The target is the ArnR1-like winged helix-turn-helix domain-containing protein from a Thorarchaeota archaeon.

Target sequence: MSRKKVYRSKMRILADMMRAVQEAGVEGAGPTKILYAANLSHDRLTQYLEELLEKELITILDSNCSNKTYLLTDKGREFLREFVKVERFSEAFGIEI

Starting minibinder sequence: SIPAVVKALEFRIDVLTTIKALLEKTLAKLQQMLGAGGNSGREARRLEAGIRKAQREIAAYQRRIDATKRQLAVARGMQ

A model of the two together, with the target as the first chain:
Amino acid sequence: MSRKKVYRSKMRILADMMRAVQEAGVEGAGPTKILYAANLSHDRLTQYLEELLEKELITILDSNCSNKTYLLTDKGREFLREFVKVERFSEAFGIEI
Amino acid sequence: SIPAVVKALEFRIDVLTTIKALLEKTLAKLQQMLGAGGNSGREARRLEAGIRKAQREIAAYQRRIDATKRQLAVARGMQ
Repeated sequence: MSRKKVYRSKMRILADMMRAVQEAGVEGAGPTKILYAANLSHDRLTQYLEELLEKELITILDSNCSNKTYLLTDKGREFLREFVKVERFSEAFGIEI
Repeated sequence: SIPAVVKALEFRIDVLTTIKALLEKTLAKLQQMLGAGGNSGREARRLEAGIRKAQREIAAYQRRIDATKRQLAVARGMQ
């Protein structure tokens, strides 16, 4: 069996999505960019975007057309910062979270 | 609004609890690595420092969780 694929926890998936949004900067990230950057199915993308919005970790920027783009909220930036701190600490010892 | 504040506090507790749990898993692995033996003195000292750091950060997360829970109780009493 190939070991090139590791299944991610929900929390890791949410962090990957938020990382994609953060990397898009002030212009925000569209759903297609988040889908590919976080390696998601369309169904999971929809489900987790709704969760991130409900939890106020992201918000919708584009209200002018059918194209939605997403930005991190202050709370989303704080969550991602805390997650990355634990991720980096763990990785320094060869531990993947 | 008060309902919005309550929801935000509940979420913050969930986030902090989740992050604390991730670090607790890392702590357990560090302790296992130290206990397995075969470490040089330098390796053992590095693991011990990591364990102390993880324990301090876990305690800090717990204090933040406890403080947020107190805020939540106040907000719920205002409803």

All structures and outcomes here are computed predictions, and none has been tested by experiment.

## Trial 1

Problem. Leu30, in the binder's first helix, nestles against target Phe89, Phe93 and Ile95. Is predicted binding diminished in the Leu30 to Arg variant?

Solution. Yes, greatly, so the starting design remains the incumbent. No reliable binding arrangement emerges, probably because this hydrophobic patch cannot accommodate a charge.

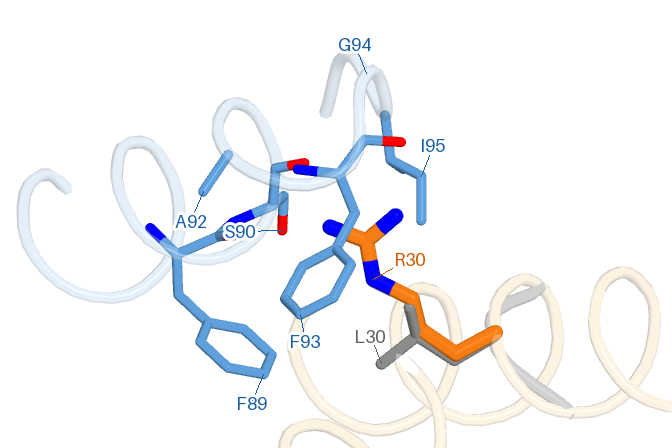
Leu30 to Arg, overlaid on the earlier pose near target Phe89, Phe93 and Ile95, with the old side chain gray, the new orange and target residues blue. Each close-up shows one of several predicted models, with close polar atoms joined by dashes; the text follows the consensus of the predictions, so the two can differ.

## Trial 2

Problem. Ala54, in the binder's second helix, touches target Phe89. Is it true, as a colleague thinks, that the Ala54 to Asp variant binds more poorly?

Solution. No, predicted binding is comparable, and the incumbent stays. Aspartate still touches Phe89, perhaps keeping its charge exposed to water.

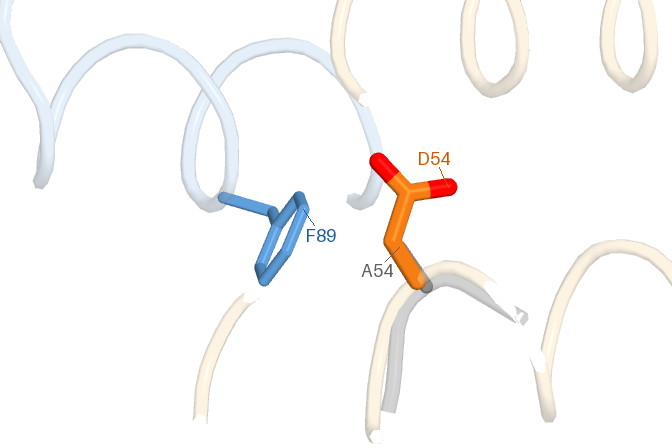
Ala54 to Asp beside target Phe89.

## Trial 3

Problem. Binder Thr26 contacts target Phe89 and hydrogen-bonds to Ser90, while binder Lys29 rests on target Ile95. If we mutate Thr26 to Glu and Lys29 to Met, do we lose affinity?

Solution. Yes, predicted affinity falls sharply, and both mutations are dropped. The binder can no longer be placed with confidence. A charge beside Phe89 is a plausible cause, though this trial cannot separate the mutations.

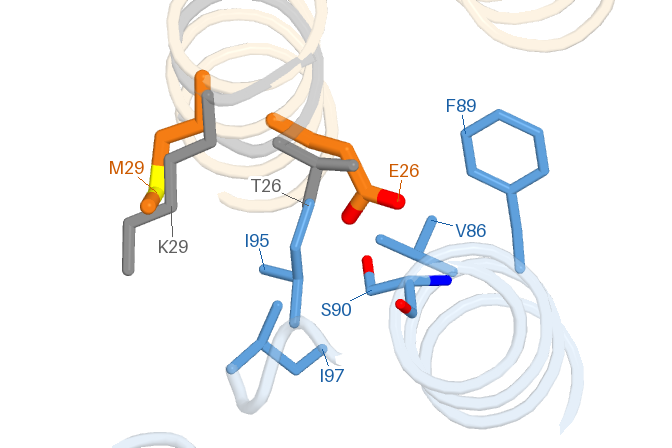
Thr26 to Glu and Lys29 to Met, overlaid on the earlier pose near target Phe89, Ser90 and Ile95.

## Trial 4

Problem. Binder Leu22 meets target Phe83, and binder Leu30 covers target Phe89, Phe93 and Ile95. Does combining Leu22 to Ser with Leu30 to Lys reduce binding?

Solution. Yes, it greatly reduces predicted binding, and the incumbent stands. No dependable complex emerges. Either the shrunken hydrophobic surface or the added charge could be responsible.

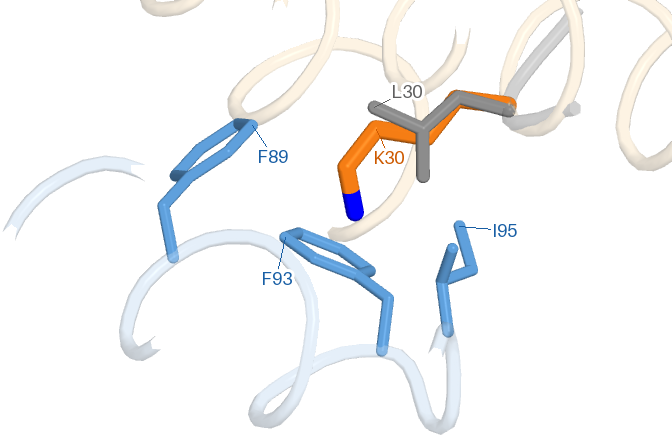
Leu30 to Lys, overlaid on the earlier pose near target Phe89, Phe93 and Ile95.

## Trial 5

Problem. Binder Thr26 and Lys53 touch target Phe89 from different helices, and the threonine hydrogen-bonds to target Ser90. Tell me whether Thr26 to Val with Lys53 to Tyr affects binding.

Solution. It seems to: predicted binding improves, and this variant becomes the incumbent. Valine gives up the hydrogen bond but still touches Phe89 and Ser90, and tyrosine lies against Phe89. Binder Leu22 also gains target Val86 and Ile97. Less polar surroundings probably suit the Phe89 ring, but neither mutation can be credited alone.

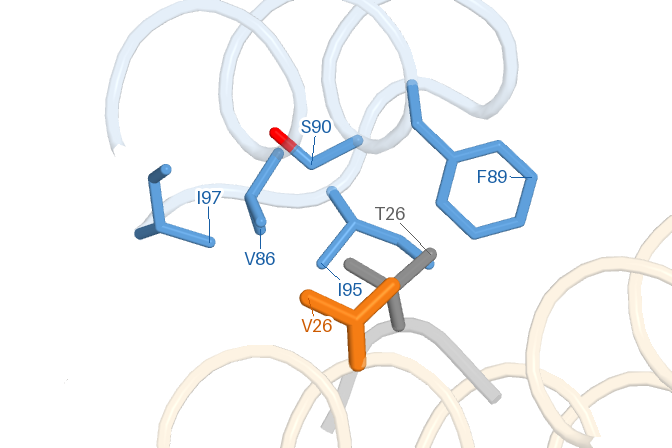
Thr26 to Val among target Val86, Phe89, Ser90 and Ile95.

## Trial 6

Problem. Binder Arg12 forms a salt bridge with target Glu78, and binder Leu23 leans on target Val86 and Phe89. Could Arg12 to Asn with Leu23 to Glu boost binding?

Solution. No, the pair is predicted to reduce binding and is discarded. Asparagine loses the bridge and only grazes target Lys75, while glutamate keeps leucine's hydrophobic neighbors. The lost bridge, the awkwardly placed charge or both may outweigh salt bridges gained elsewhere.

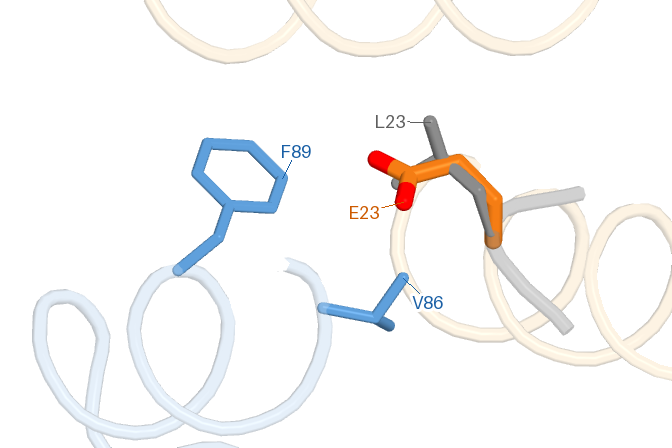
Leu23 to Glu beside target Val86 and Phe89.

## Trial 7

Problem. Phe11, early in the binder's first helix, lies against target Glu56 and Lys75. Is binding diminished in the Phe11 to Asp variant?

Solution. No; predicted binding is enhanced, and Asp11 joins the incumbent. It forms a salt bridge with Lys75, although it also sits near the like charge of Glu56. A small polar residue probably suits this charged area better than an aromatic ring.

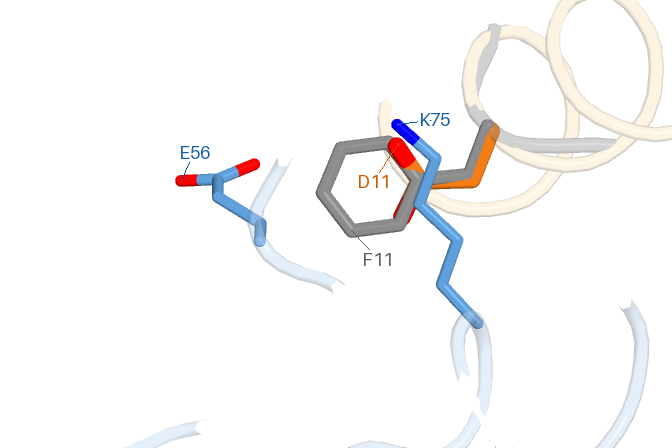
Phe11 to Asp with target Glu56 and Lys75.

## Trial 8

Problem. Binder Lys7 forms a salt bridge with target Glu56, and binder Tyr61 hydrogen-bonds to target Glu82. A colleague expects Lys7 to Leu with Tyr61 to Leu to weaken binding. Do you agree?

Solution. No, modelled binding is comparable, and the incumbent stays. Leu7 has no lasting target contact and Leu61 only brushes Glu82, suggesting that both polar links are dispensable.

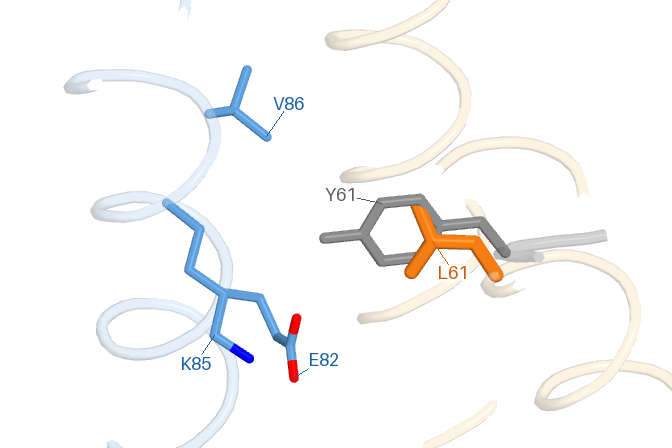
Tyr61 to Leu near target Glu82, Lys85 and Val86.

## Trial 9

Problem. Binder Lys7 pairs with target Glu56, and binder Tyr53 rests on target Phe89. If we mutate Lys7 to His and Tyr53 to Arg, do we lose affinity?

Solution. No, predicted affinity is kept, as is the incumbent. Histidine hydrogen-bonds to Glu56 and arginine lies against Phe89, so position 53 apparently need not be aromatic.

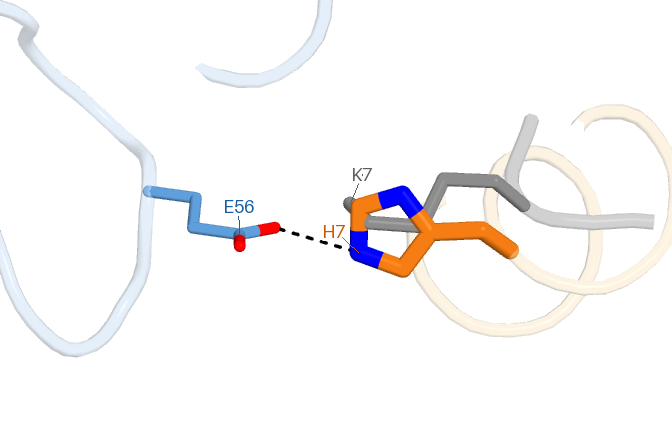
Lys7 to His beside target Glu56.

## Trial 10

Problem. Arg46, in the binder's second helix, touches target Phe93 and hydrogen-bonds to the backbone of target Ala92. Does Arg46 to Val reduce binding?

Solution. No, computed binding holds, and the incumbent is unchanged. Valine retains the Phe93 contact without the hydrogen bond, which seems to add little.

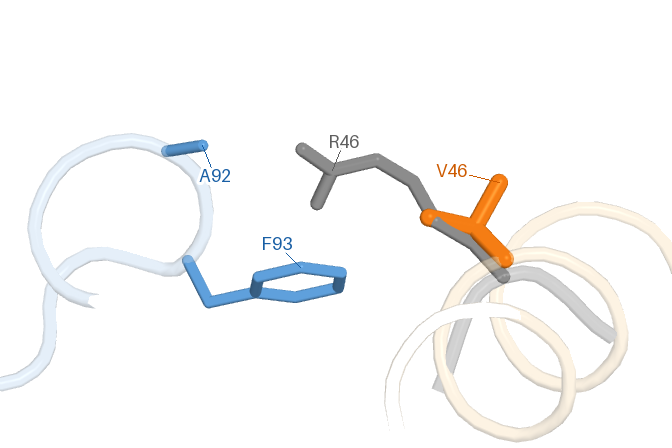
Arg46 to Val beside target Ala92 and Phe93.

## Trial 11

Problem. Consider again binder Arg46, which reaches target Ala92 and Phe93. Tell me whether Arg46 to Lys affects binding.

Solution. It doesn't appear to in the prediction, so arginine stays. Lysine, also long and positive, reproduces both contacts.

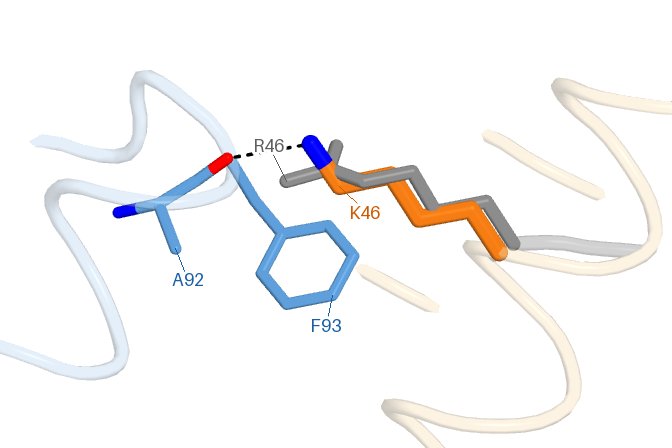
Arg46 to Lys beside target Ala92 and Phe93.

## Trial 12

Problem. Binder Ile19 sits among target Phe79, Glu82 and Phe83, and binder Arg64 forms a salt bridge with that glutamate. Could Ile19 to Arg with Arg64 to Lys boost binding?

Solution. No, predicted binding declines, and neither is kept. Arg19 now pairs with Glu82 and touches target Val86 but leaves both phenylalanines, while Lys64 has no stable partner. Lost packing against the rings is a plausible explanation, though neither mutation is tested alone.

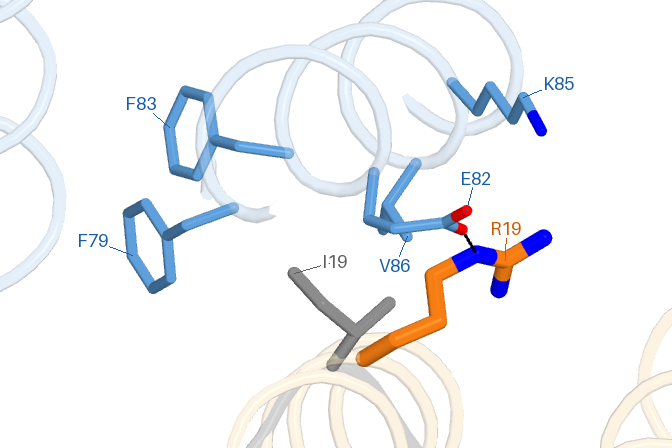
Ile19 to Arg among target Phe79, Glu82, Phe83 and Val86.

## Trial 13

Problem. Binder Arg12 pairs with target Glu78, and binder Arg46 contacts target Ala92 and Phe93. Is binding diminished by Arg12 to Ser with Arg46 to Glu?

Solution. No, predicted binding is undiminished, and the incumbent remains. Serine hydrogen-bonds to Glu78, and Glu46 merely skims Phe93. The Arg12 bridge looks replaceable, which shifts suspicion in trial 6 toward Leu23 to Glu.

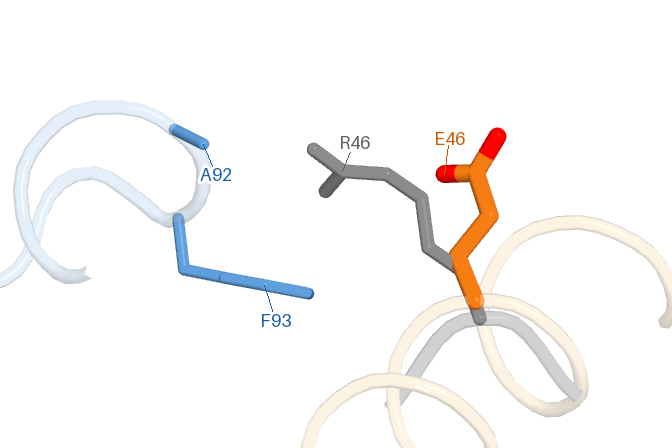
Arg46 to Glu beside target Ala92 and Phe93.

## Trial 14

Problem. Binder Leu47 presses against target Phe93. Is it true, as a colleague suspects, that Leu47 to Ile weakens binding?

Solution. No, predicted binding is comparable, and leucine stays. Isoleucine, which branches nearer the backbone, hardly reaches Phe93, so close packing here seems optional.

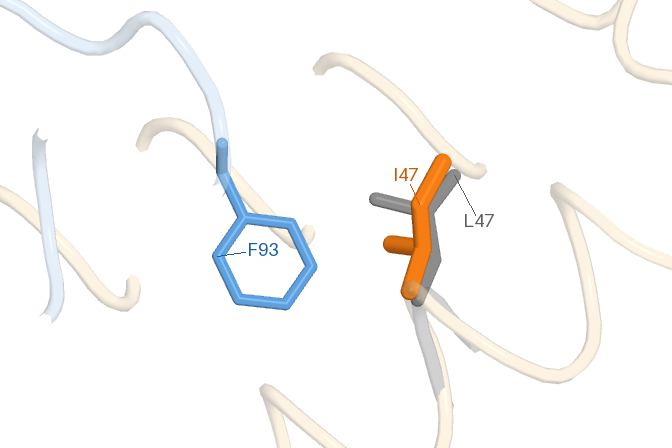
Leu47 to Ile beside target Phe93.

## Trial 15

Problem. Binder Ile19 contacts target Phe79, Phe83 and Glu82, the last also paired with binder Arg64. If we mutate Ile19 to Val and Arg64 to Met, do we lose affinity?

Solution. No, modelled affinity is kept, though neither mutation is adopted. Valine retains Phe79 and Glu82 but loses Phe83, and methionine makes no lasting target contact. The Arg64 bridge thus appears expendable, making Arg19 the likelier cause of the decline in trial 12.

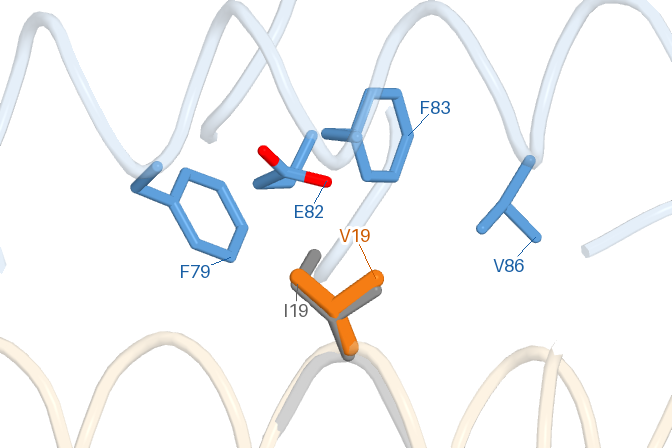
Ile19 to Val among target Phe79, Glu82 and Phe83.

## Trial 16

Problem. Binder Ala4 has no regular target partner, while binder Asp11 pairs with target Lys75 near target Glu56. Does Ala4 to Glu with Asp11 to Asn reduce binding?

Solution. No, predicted binding holds, and the incumbent stands. Glu4 finds no partner either. Asparagine still touches Lys75 but sheds both the salt bridge and the repulsion from Glu56, changes that may cancel.

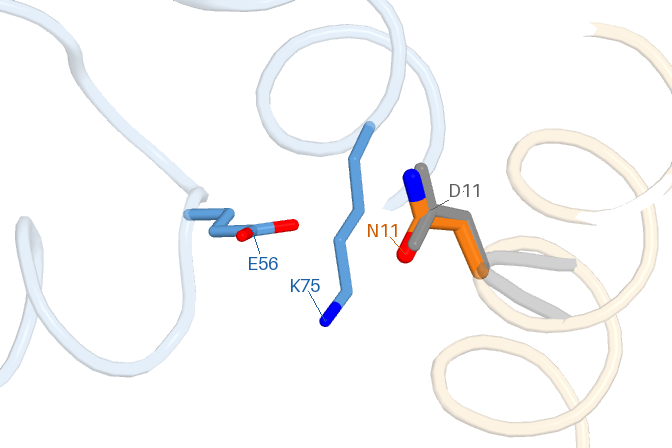
Asp11 to Asn with target Glu56 and Lys75.

## Trial 17

Problem. Binder Leu30 lies against target Phe89, Phe93 and Ile95. Tell me whether Leu30 to Met affects binding.

Solution. It doesn't appear to: predicted binding is similar, and leucine stays. Methionine keeps the same neighbors. Set beside the arginine and lysine variants, this suggests that hydrophobic character matters more here than exact shape.

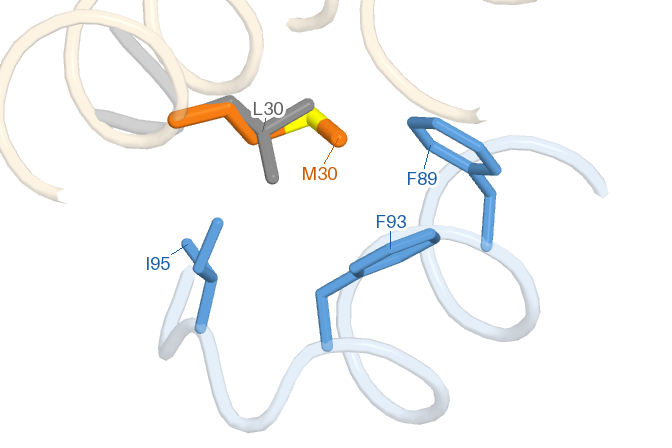
Leu30 to Met among target Phe89, Phe93 and Ile95.

## Trial 18

Problem. Neither Val5 nor Thr17 in the binder's first helix consistently touches the target. Could Val5 to Ile with Thr17 to Ile boost binding?

Solution. No, binding is expected to stay level, and neither is kept. The isoleucines do not engage the target. Binder Asp11 loses its bridge to target Lys75, again hinting that this bond is not essential.

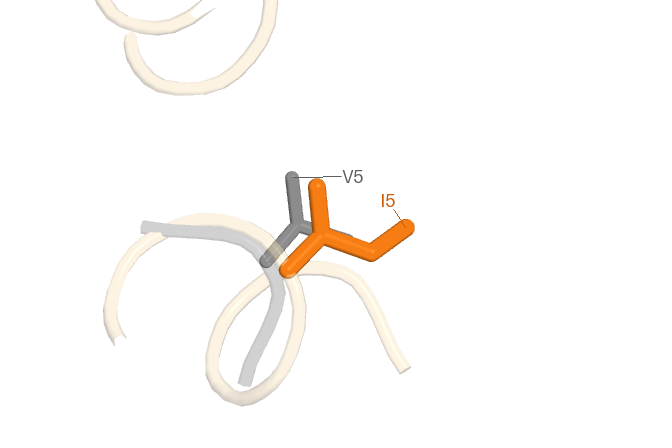
Val5 to Ile, with no target residue close enough to draw.

## Trial 19

Problem. Binder Lys29 rests on target Ile95. Is binding diminished in the Lys29 to Met variant?

Solution. No, predicted binding is undiminished, and the incumbent stays. Methionine preserves the Ile95 contact. This points to Thr26 to Glu as the damaging mutation in trial 3, although that trial used an earlier incumbent.

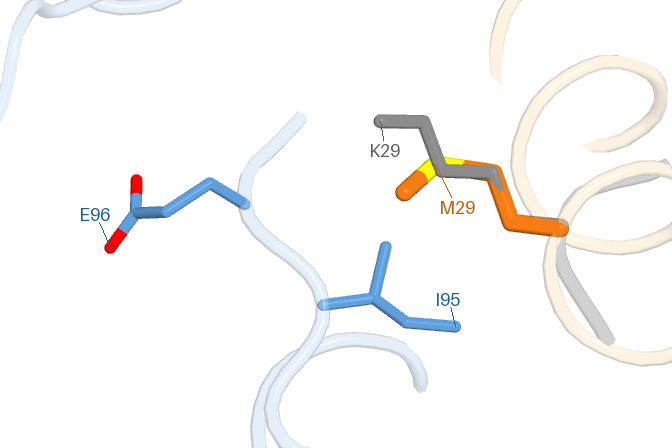
Lys29 to Met beside target Ile95 and Glu96.

## What the target wants

The best design carries Phe11 to Asp, Thr26 to Val and Lys53 to Tyr. It is predicted to bind far better than the starting design, with a confidently modelled interface.

Final sequence: SIPAVVKALEDRIDVLTTIKALLEKVLAKLQQMLGAGGNSGREARRLEAGIRYAQREIAAYQRRIDATKRQLAVARGMQ

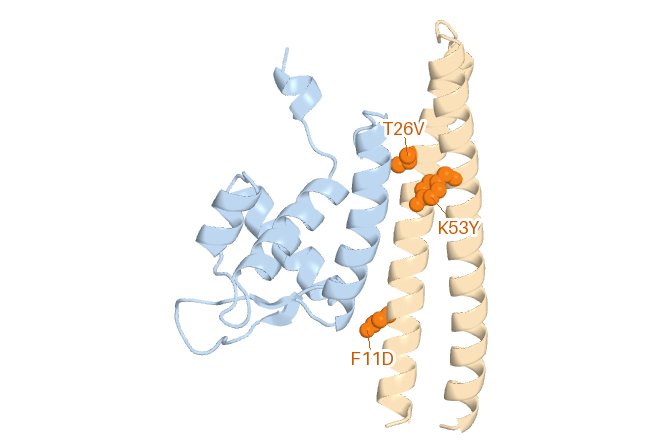
The final complex, with the target pale blue, the binder pale orange and side chains that differ from the start as orange spheres.

The predictions favor a hydrophobic stripe along the binder's first helix. Ile19, Leu22, Leu23, Val26 and Leu30 cover a target surface formed by Phe79, Phe83, Val86, Phe89, Phe93, Ile95 and Ile97. Valine at binder position 19 and methionine at 30 are tolerated. At binder position 11, beside target Glu56 and Lys75, a small polar residue such as aspartate or asparagine is preferred to phenylalanine.

Binder positions 7, 12 and 29 and the tested sites on the second helix accept substitutions, and their hydrogen bonds and salt bridges seem secondary. The thing to avoid is charge within the stripe: every variant placing it at 19, 23, 26 or 30 is predicted to bind worse, even when new salt bridges form.